Substitutions in a minibinder against F420H2 dehydrogenase subunit FpoO

Target, FpoO from unclassified Candidatus Methanoperedenaceae: MADCDLCGVGRPTLCPVKVHDPRVKTQYPAGTWRNLSEECLNSCYEANVSKIPSDAKKCDLCGTRDEAMYKVDVSVPTFGEPYSRAETRAICESCLAACEESYNRRQAEKEEGHHH

Starting binder, 93 residues: DLEFYLAYFSDKEVKEAIKELRKKYDVETIEAILSNGYFYMQQAKKDPKEGLEMVENYVALFSDKPPEVKKLYELILERIKEMVKEEERRLAQ

Predicted starting complex, target first:
């Protein structure tokens, strides 16, 4: 199992999202990969629709400081009741668009796999 | 749909790797693992180099992955590497 880059929860599979990390853009001008749980990818997709602003200065996915940030709620488990806790991440507009692309690719492949 | 993915992954070595997974994981987990492998194969069919990047990213980030999952993805990785080589030969013509 590997950990989601947004909520830190271990999952048996992760969904790749290509982002542009300003610290390595010279080495990787086409972008670099982040890995999201299906739950966090869905949350990013929904956040890209609602676009609720965040006051945070840095994107929690690519690390940029040069874009508007939007709130994305993620769920992490807790030891006691209620057994989970909402935590808020800040994701830039470019990374939300990348999440939409990844989400759409995933949905298209799920549809293809169900045709049989 | 687990049965679809089991039929898709028909190669003998891949079937053996899946048998090892079935000894340790429940049906839902196995379906998630195989559906993800199917996703990588479909991305590599569309763009072999991008598919290779995705699978290499997956494998590189799992420092403590279970050996049976690692084996399955190593087989997928080798197949995608061959797809990249075929594409490079085609483009070099």
């Amino acid at each position: 199992m590997a950990d989601c880059d947004l909520c830190g929860v271990g999952r048996p599979t992760l969904c790749p999202v290509k982002v542009h990390d300003p610290r390595v853009k010279t080495q990787y001008p086409a972008g670099t990969w982040r890995n999201l749980s299906e739950e966090c990818l869905n949350s990013c997709y929904e956040a890209n629709v609602s676009k609720i602003p965040s006051d945070a200065k840095k994107c929690d996915l690519c690390g940029t400081r040069d874009e508007a940030m939007y709130k994305v709620d993620v769920s992490v488990p807790t030891f006691g009741e209620p057994y989970s806790r909402a935590e808020t991440r800040a994701i830039c507009e470019s990374c939300l668009a990348a999440c939409e692309e990844s989400y759409n690719r995933r949905q298209a492949e799920k549809e293809e796999g169900h045709h049989h | 749909d687990l049965e679809f993915y089991l039929a898709y992954f028909s190669d003998k070595e891949v079937k053996e790797a899946i048998k090892e997974l079935r000894k340790k994981y429940d049906v839902e987990t196995i379906e998630a693992i195989l559906s993800n492998g199917y996703f990588y194969m479909q991305q590599a069919k569309k763009d072999p180099k991008e598919g290779l990047e995705m699978v290499e990213n997956y494998v590189a980030l799992f420092s403590d992955k279970p050996p049976e999952v690692k084996k399955l993805y190593e087989l997928i990785l080798e197949r995608i590497k061959e797809m990249v080589k075929e594409e490079e030969r085609r483009l070099a013509q």

The site combined a charged target helix (Arg105, Arg106, Glu109), a loop (Pro12, Thr13) and neighbouring strands (Pro16, Lys18, Trp33, Asn35). The binder met it mainly with helices 3 and 4. All structures, and all verdicts on whether binding rose, fell or held, were computed rather than measured. Each mutant was made from, and compared with, the best binder so far, called the incumbent.

1. Phe39→Trp with Tyr40→Asp severely compromised predicted affinity. Phe39 had rested against the target's Arg105, Arg106 and Glu109, while Tyr40 had grazed its Leu14 and Pro16. The mutant could not be placed reliably. Either a bulkier ring or a charge beside nonpolar residues could have been responsible.

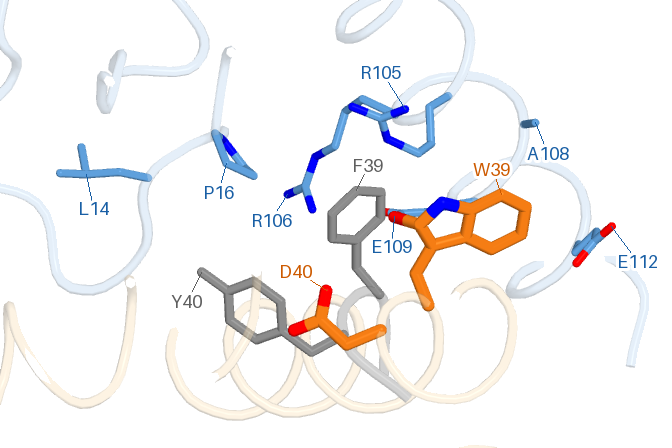
Phe39→Trp and Tyr40→Asp, with old side chains gray, new ones orange, and target residues including Pro16, Arg105 and Arg106 blue. In every panel, a dashed line is a polar contact in that particular model; the text follows the consensus of the predictions, so the two can differ.

2. With Phe39→Ile, Gln42→Lys and Gln43→Thr, expected affinity sank far below the incumbent's. All three original residues had touched the target's Glu109, Gln43 through a hydrogen bond. No convincing complex emerged. Branched isoleucine may have been a poor stand-in for a flat ring, but its effect was not isolated.

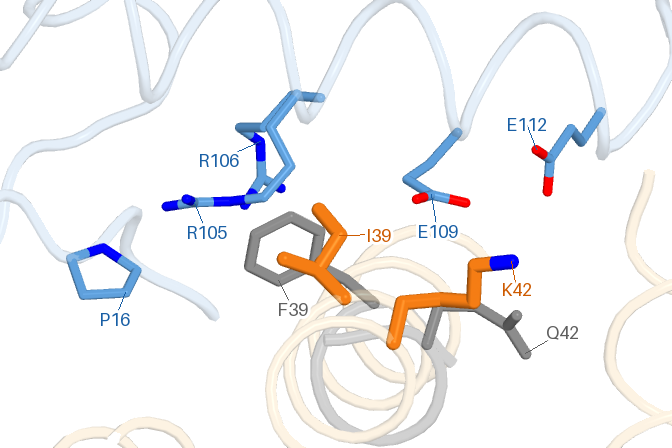
Phe39→Ile and Gln42→Lys near target Arg105, Arg106 and Glu109.

3. Between the incumbent and the Gln42→His, Lys46→Pro mutant, the better predicted binder was the incumbent, by far. Gln42 had leaned on the target's Glu109, and Lys46 had formed a salt bridge to it. The mutant's placement was uncertain. Proline removed that positive charge and, lacking a backbone amide hydrogen, may have disturbed helix 3.

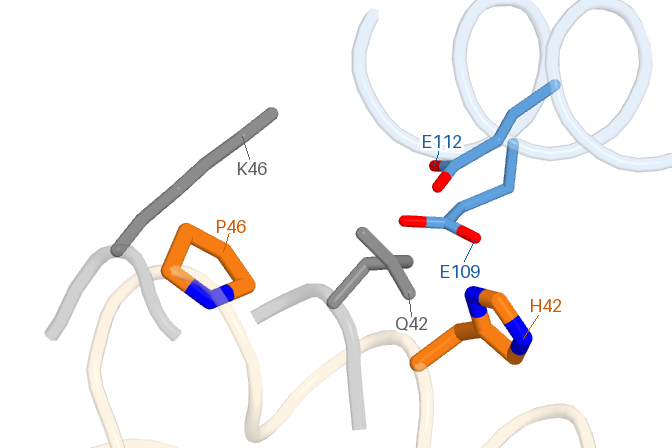
Gln42→His and Lys46→Pro with target Glu109 and Glu112.

4. Phe4→Tyr, Phe39→Tyr and Asn57→Phe brought a steep decline in computed affinity. Phe4 had contacted the target's Gly113 and His116, Phe39 its charged helix, and Asn57 its Trp33 and Asn35. Phenylalanine could not reproduce Asn57's hydrogen bond to Asn35, but without a dependable model the two added hydroxyls were also suspects.

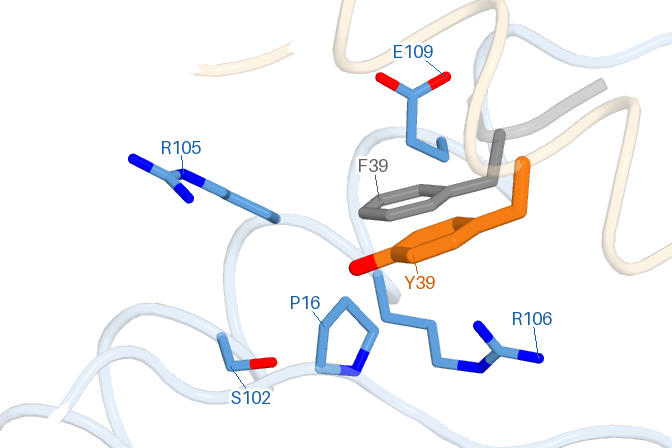
Phe39→Tyr beside target Arg105, Arg106 and Glu109.

5. Ala32→Pro with Leu61→Phe weakened predicted binding. Ala32 had only brushed the target's Thr13, and Leu61 had sat against its Asn35. The new arrangement was unresolved, leaving a proline within helix 3 and crowding by the larger ring as possible causes.

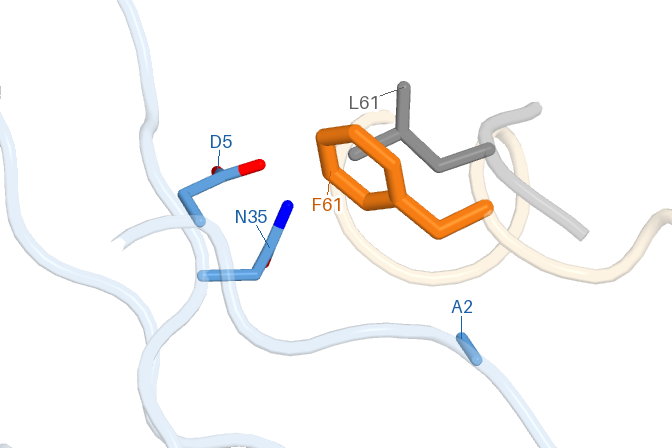
Leu61→Phe, overlaid on the incumbent's pose, with target Ala2, Asp5 and Asn35.

6. Lys70→Phe improved predicted affinity, and this mutant became the incumbent. Neither side chain at this helix 5 position kept contact with the target. Elsewhere, binder Lys65 gained a hydrogen bond to the backbone of target Met1, and binder Gln43 lost its bond to target Glu109. The benefit was presumably indirect, perhaps through the binder's own packing.

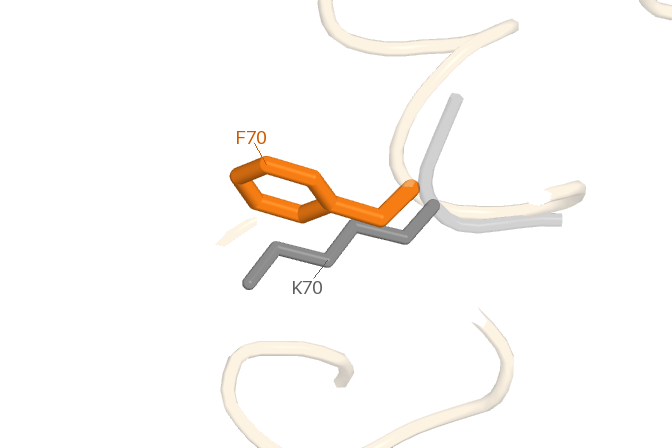
Lys70→Phe, with no target residue near enough to draw.

7. With Asn36→Gln, modelled affinity fell far below the incumbent's. Asn36, in helix 3, had touched the target's Thr13 and hydrogen-bonded to its Arg106. Glutamine offered the same amide one methylene farther out, yet gave no trustworthy complex, suggesting that reach mattered here.

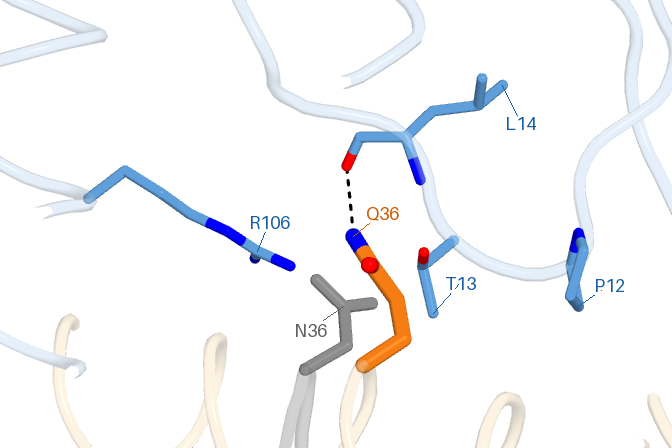
Asn36→Gln among target Pro12, Thr13, Leu14 and Arg106.

8. Set against the Ala32→Ser, Asn57→Lys mutant, the incumbent was predicted to bind much better. Serine added a hydroxyl near the target's Thr13, and lysine replaced a compact amide that had lain on its Trp33 and bonded to its Asn35. No binding mode was clear, so neither substitution could be singled out.

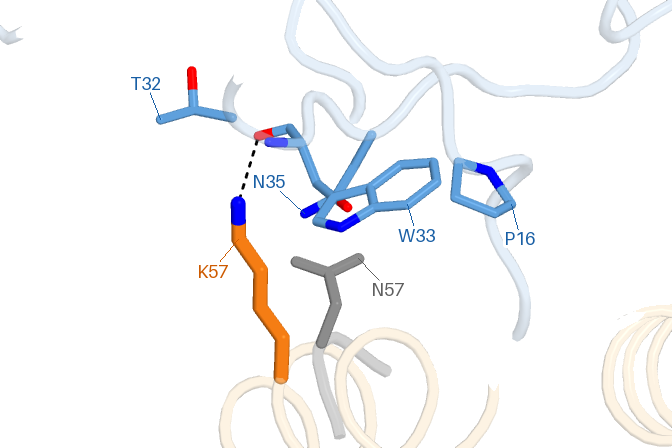
Asn57→Lys near target Trp33 and Asn35.

9. Gln42→Lys registered a decline in predicted affinity. Lysine kept glutamine's packing against the target's Glu109 and added a salt bridge to its Glu112, so the contacts did not explain the loss. Exposed salt bridges often do little more than repay the cost of shedding water.

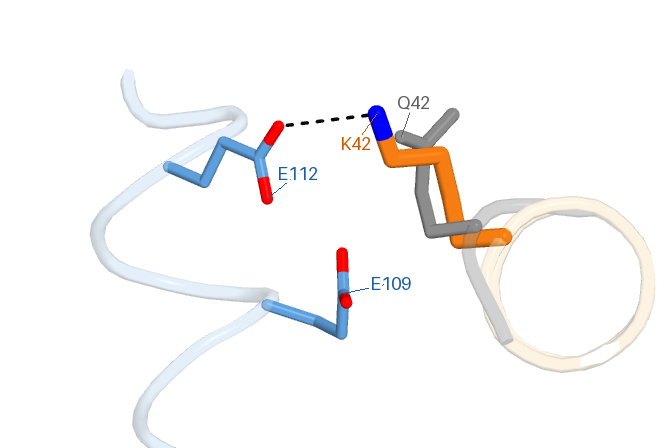
Gln42→Lys beside target Glu109 and Glu112.

10. Tyr40→Leu with Gln42→Glu left predicted binding about unchanged, and the incumbent stayed. Leu40 lost tyrosine's contact with the target's Pro16, and Glu42 put a negative charge near its Glu109 and Glu112. Binder Asn36 and Gln43 gained hydrogen bonds while binder Tyr58 and Lys65 lost theirs, so the effects may have cancelled.

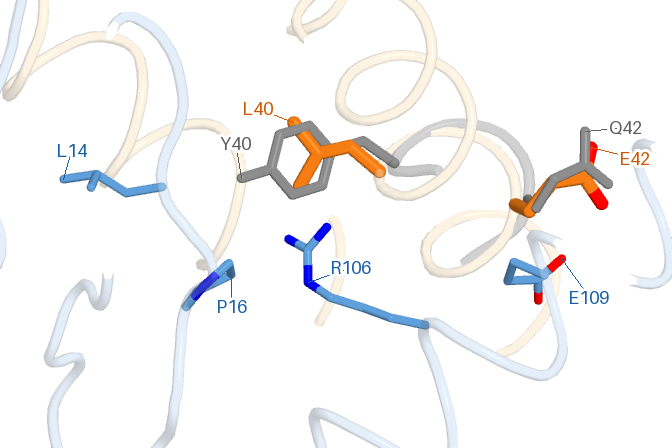
Tyr40→Leu and Gln42→Glu with target Pro16 and Glu109.

11. Ala32→Tyr, Lys46→Met and Phe62→Ala badly compromised computed affinity. They put a large ring near the target's Thr13, removed the charge paired with its Glu109, and deleted a ring that had covered its Met1. Any of these could have hurt, and the modelled complex was too uncertain to say which.

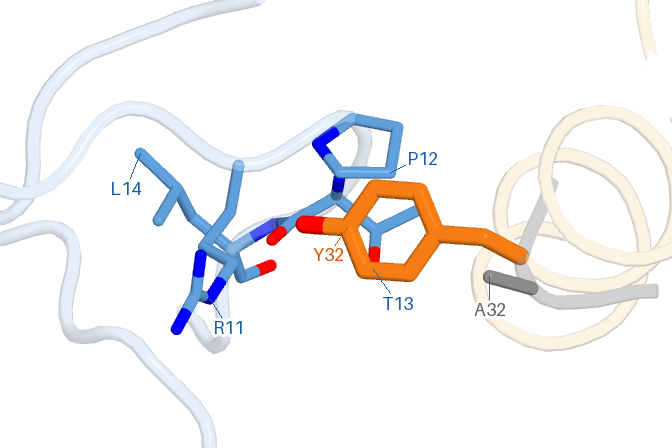
Ala32→Tyr, overlaid on the incumbent's pose, with target Arg11 through Leu14.

12. With Asn36→Ile, Phe39→Leu and Glu53→Thr, expected affinity dropped far beneath the incumbent's. The original residues had supplied, respectively, a hydrogen bond to the target's Arg106, aromatic packing on its helix, and a salt bridge to its Lys18. The replacements lacked that chemistry, which may explain why no credible placement was found.

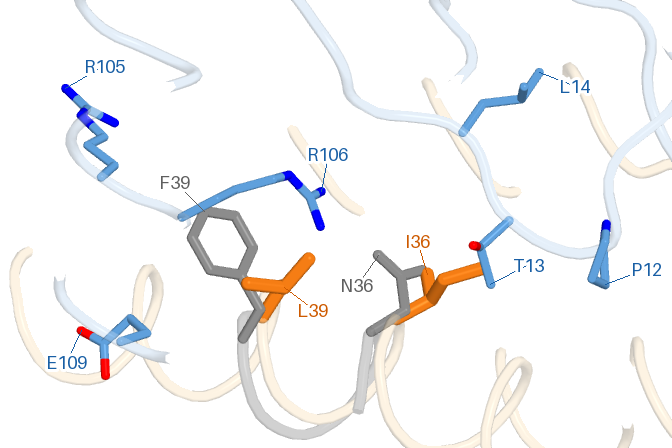
Asn36→Ile and Phe39→Leu, overlaid on the incumbent's pose, near target Thr13, Arg105 and Arg106.

13. Of the incumbent and the Ser35→Ala, Gln43→Thr mutant, the better predicted binder was the mutant, which took over. Gln43 had by then only skimmed the target's Arg105 and Glu109, whereas Thr43 hydrogen-bonded to that arginine. Position 35 made no lasting target contact either way, though alanine may have steadied helix 3. Binder Asp1 also gained a hydrogen bond to target His114. The credit belonged to the pair.

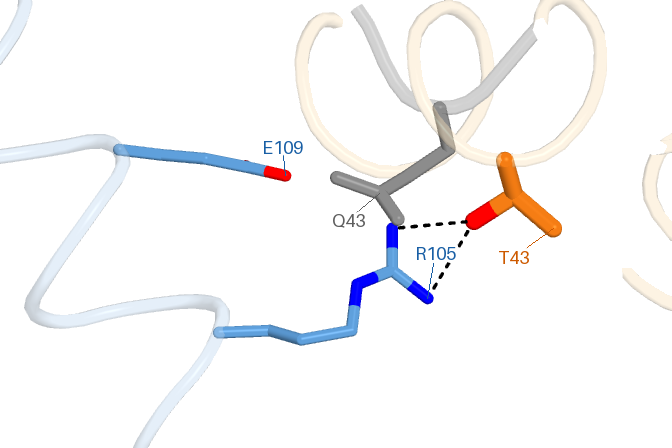
Gln43→Thr with target Arg105 and Glu109.

14. Tyr25→Phe, Phe62→Trp and Pro66→Asp yielded an improvement in modelled affinity, and all were carried forward. Phe25 kept tyrosine's contact with the target's Pro12. Where Phe62 had only glanced off the target's Met1 and Pro12, the broader Trp62 lay against both and against Ala2. In a binder loop, Asp66 hydrogen-bonded to the backbone of target Met1, where proline had made no stable contact. Fuller coverage of the target's N-terminus plausibly helped.

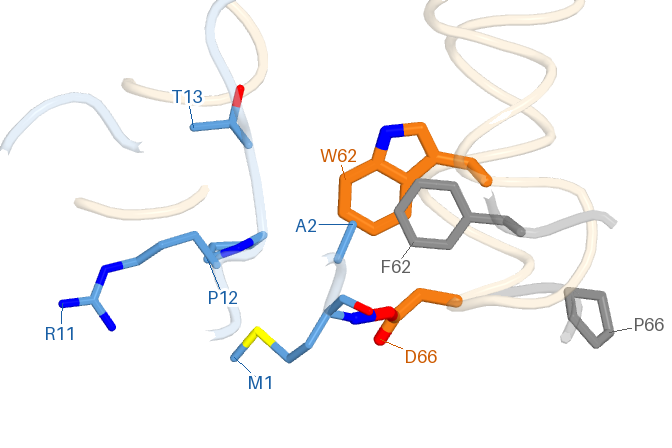
Phe62→Trp and Pro66→Asp near target Met1, Ala2 and Pro12.

15. Gln42→Lys with Tyr58→Gln strengthened predicted binding, giving a new incumbent. Tyr58, in helix 4, had hydrogen-bonded to the target's Thr13 and Leu14 backbone. Gln58 instead met its Pro16 and bonded to its Asn35. Lys42 again kept contact with target Glu109 and bridged to Glu112. Since that lysine alone had fared worse in mutant 9, Gln58 was the likelier contributor, although the background had also changed.

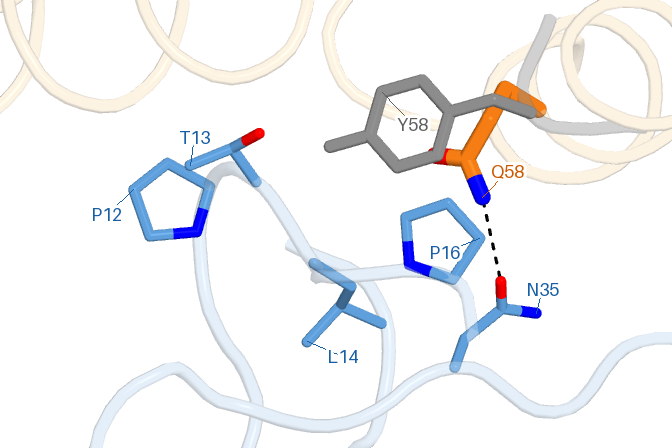
Tyr58→Gln among target Thr13, Leu14, Pro16 and Asn35.

16. Phe39→Met, Gln58→Met and Val69→Ala sharply reduced predicted affinity. Met39 touched the target's Arg105 and Glu109 but lost Arg106. Met58 moved to the target's Leu14, giving up Pro16 and the Asn35 hydrogen bond, and Ala69 lost valine's faint contact with its Pro12. Binder Asp1 and Thr43 lost hydrogen bonds too, suggesting a widespread loosening.

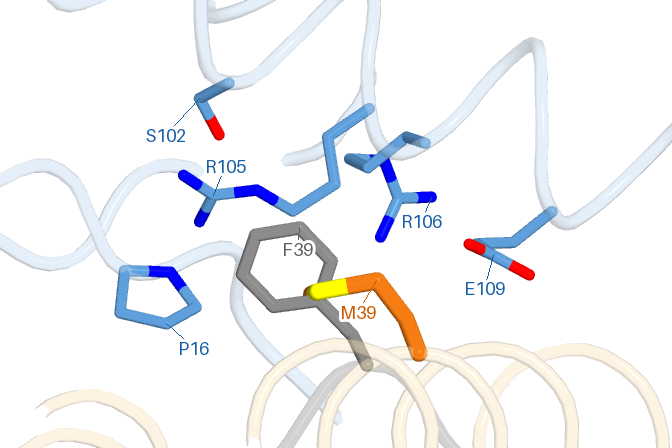
Phe39→Met with target Arg105, Arg106 and Glu109.

17. With Asn36→Leu and Lys42→Asn, computed affinity ended up far below the incumbent's. Asn36 had hydrogen-bonded to the target's Thr13, Arg106 and Leu14 backbone, whereas the similarly sized leucine merely packed against its Thr13, Cys15 and Arg106. Asn42 still touched target Glu109 but lost the Glu112 salt bridge. Together with mutant 7, this suggested that position 36 needed both short reach and polarity.

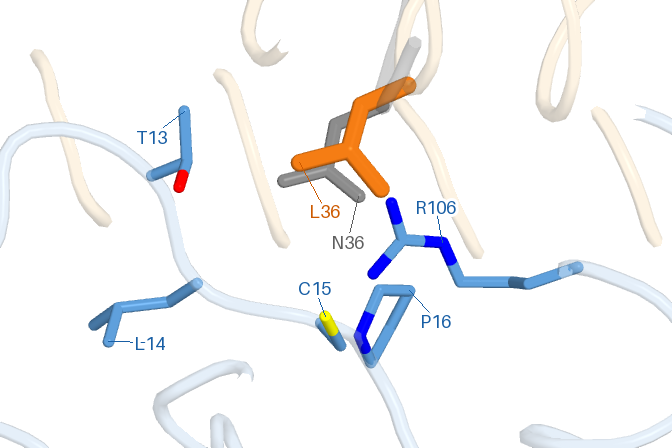
Asn36→Leu beside target Thr13, Leu14, Cys15 and Arg106.

The best design overall was mutant 15, predicted to bind far better than the start. It carried Tyr25→Phe, Ser35→Ala, Gln42→Lys, Gln43→Thr, Tyr58→Gln, Phe62→Trp, Pro66→Asp and Lys70→Phe.

Final sequence: DLEFYLAYFSDKEVKEAIKELRKKFDVETIEAILANGYFYMKTAKKDPKEGLEMVENQVALWSDKDPEVFKLYELILERIKEMVKEEERRLAQ

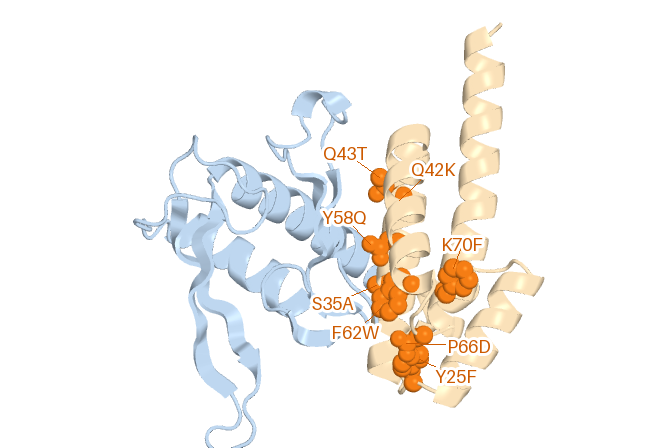
The final complex, with the target pale blue, the binder pale orange, and side chains differing from the start as orange spheres.

On binder helix 3, the predictions favored asparagine at 36, linking the target's loop to its Arg106, and phenylalanine at 39, lying against its Arg105 and Arg106. Every mutant altering either fared far worse, although 39 was never changed alone. On helix 4, the favored design had acids at 50 and 53 for target Lys18, Met54 and Asn57 against target Trp33, and Gln58 bonded to target Asn35. Position 50 and Met54 were never varied.

Around that core, the predictions favored combinations that supplied a short hydroxyl side chain at 43 for target Arg105, a broad aromatic at 62 over target Met1, Ala2 and Pro12, and a hydrogen-bond acceptor at 66. Phenylalanine at 70 helped without steady target contact. They disfavored lengthening residue 36, and mutants that made it nonpolar, replaced Phe39, put long or bulky residues at 57, or introduced proline into helix 3. An extra salt bridge at 42 was not enough by itself to improve predicted binding.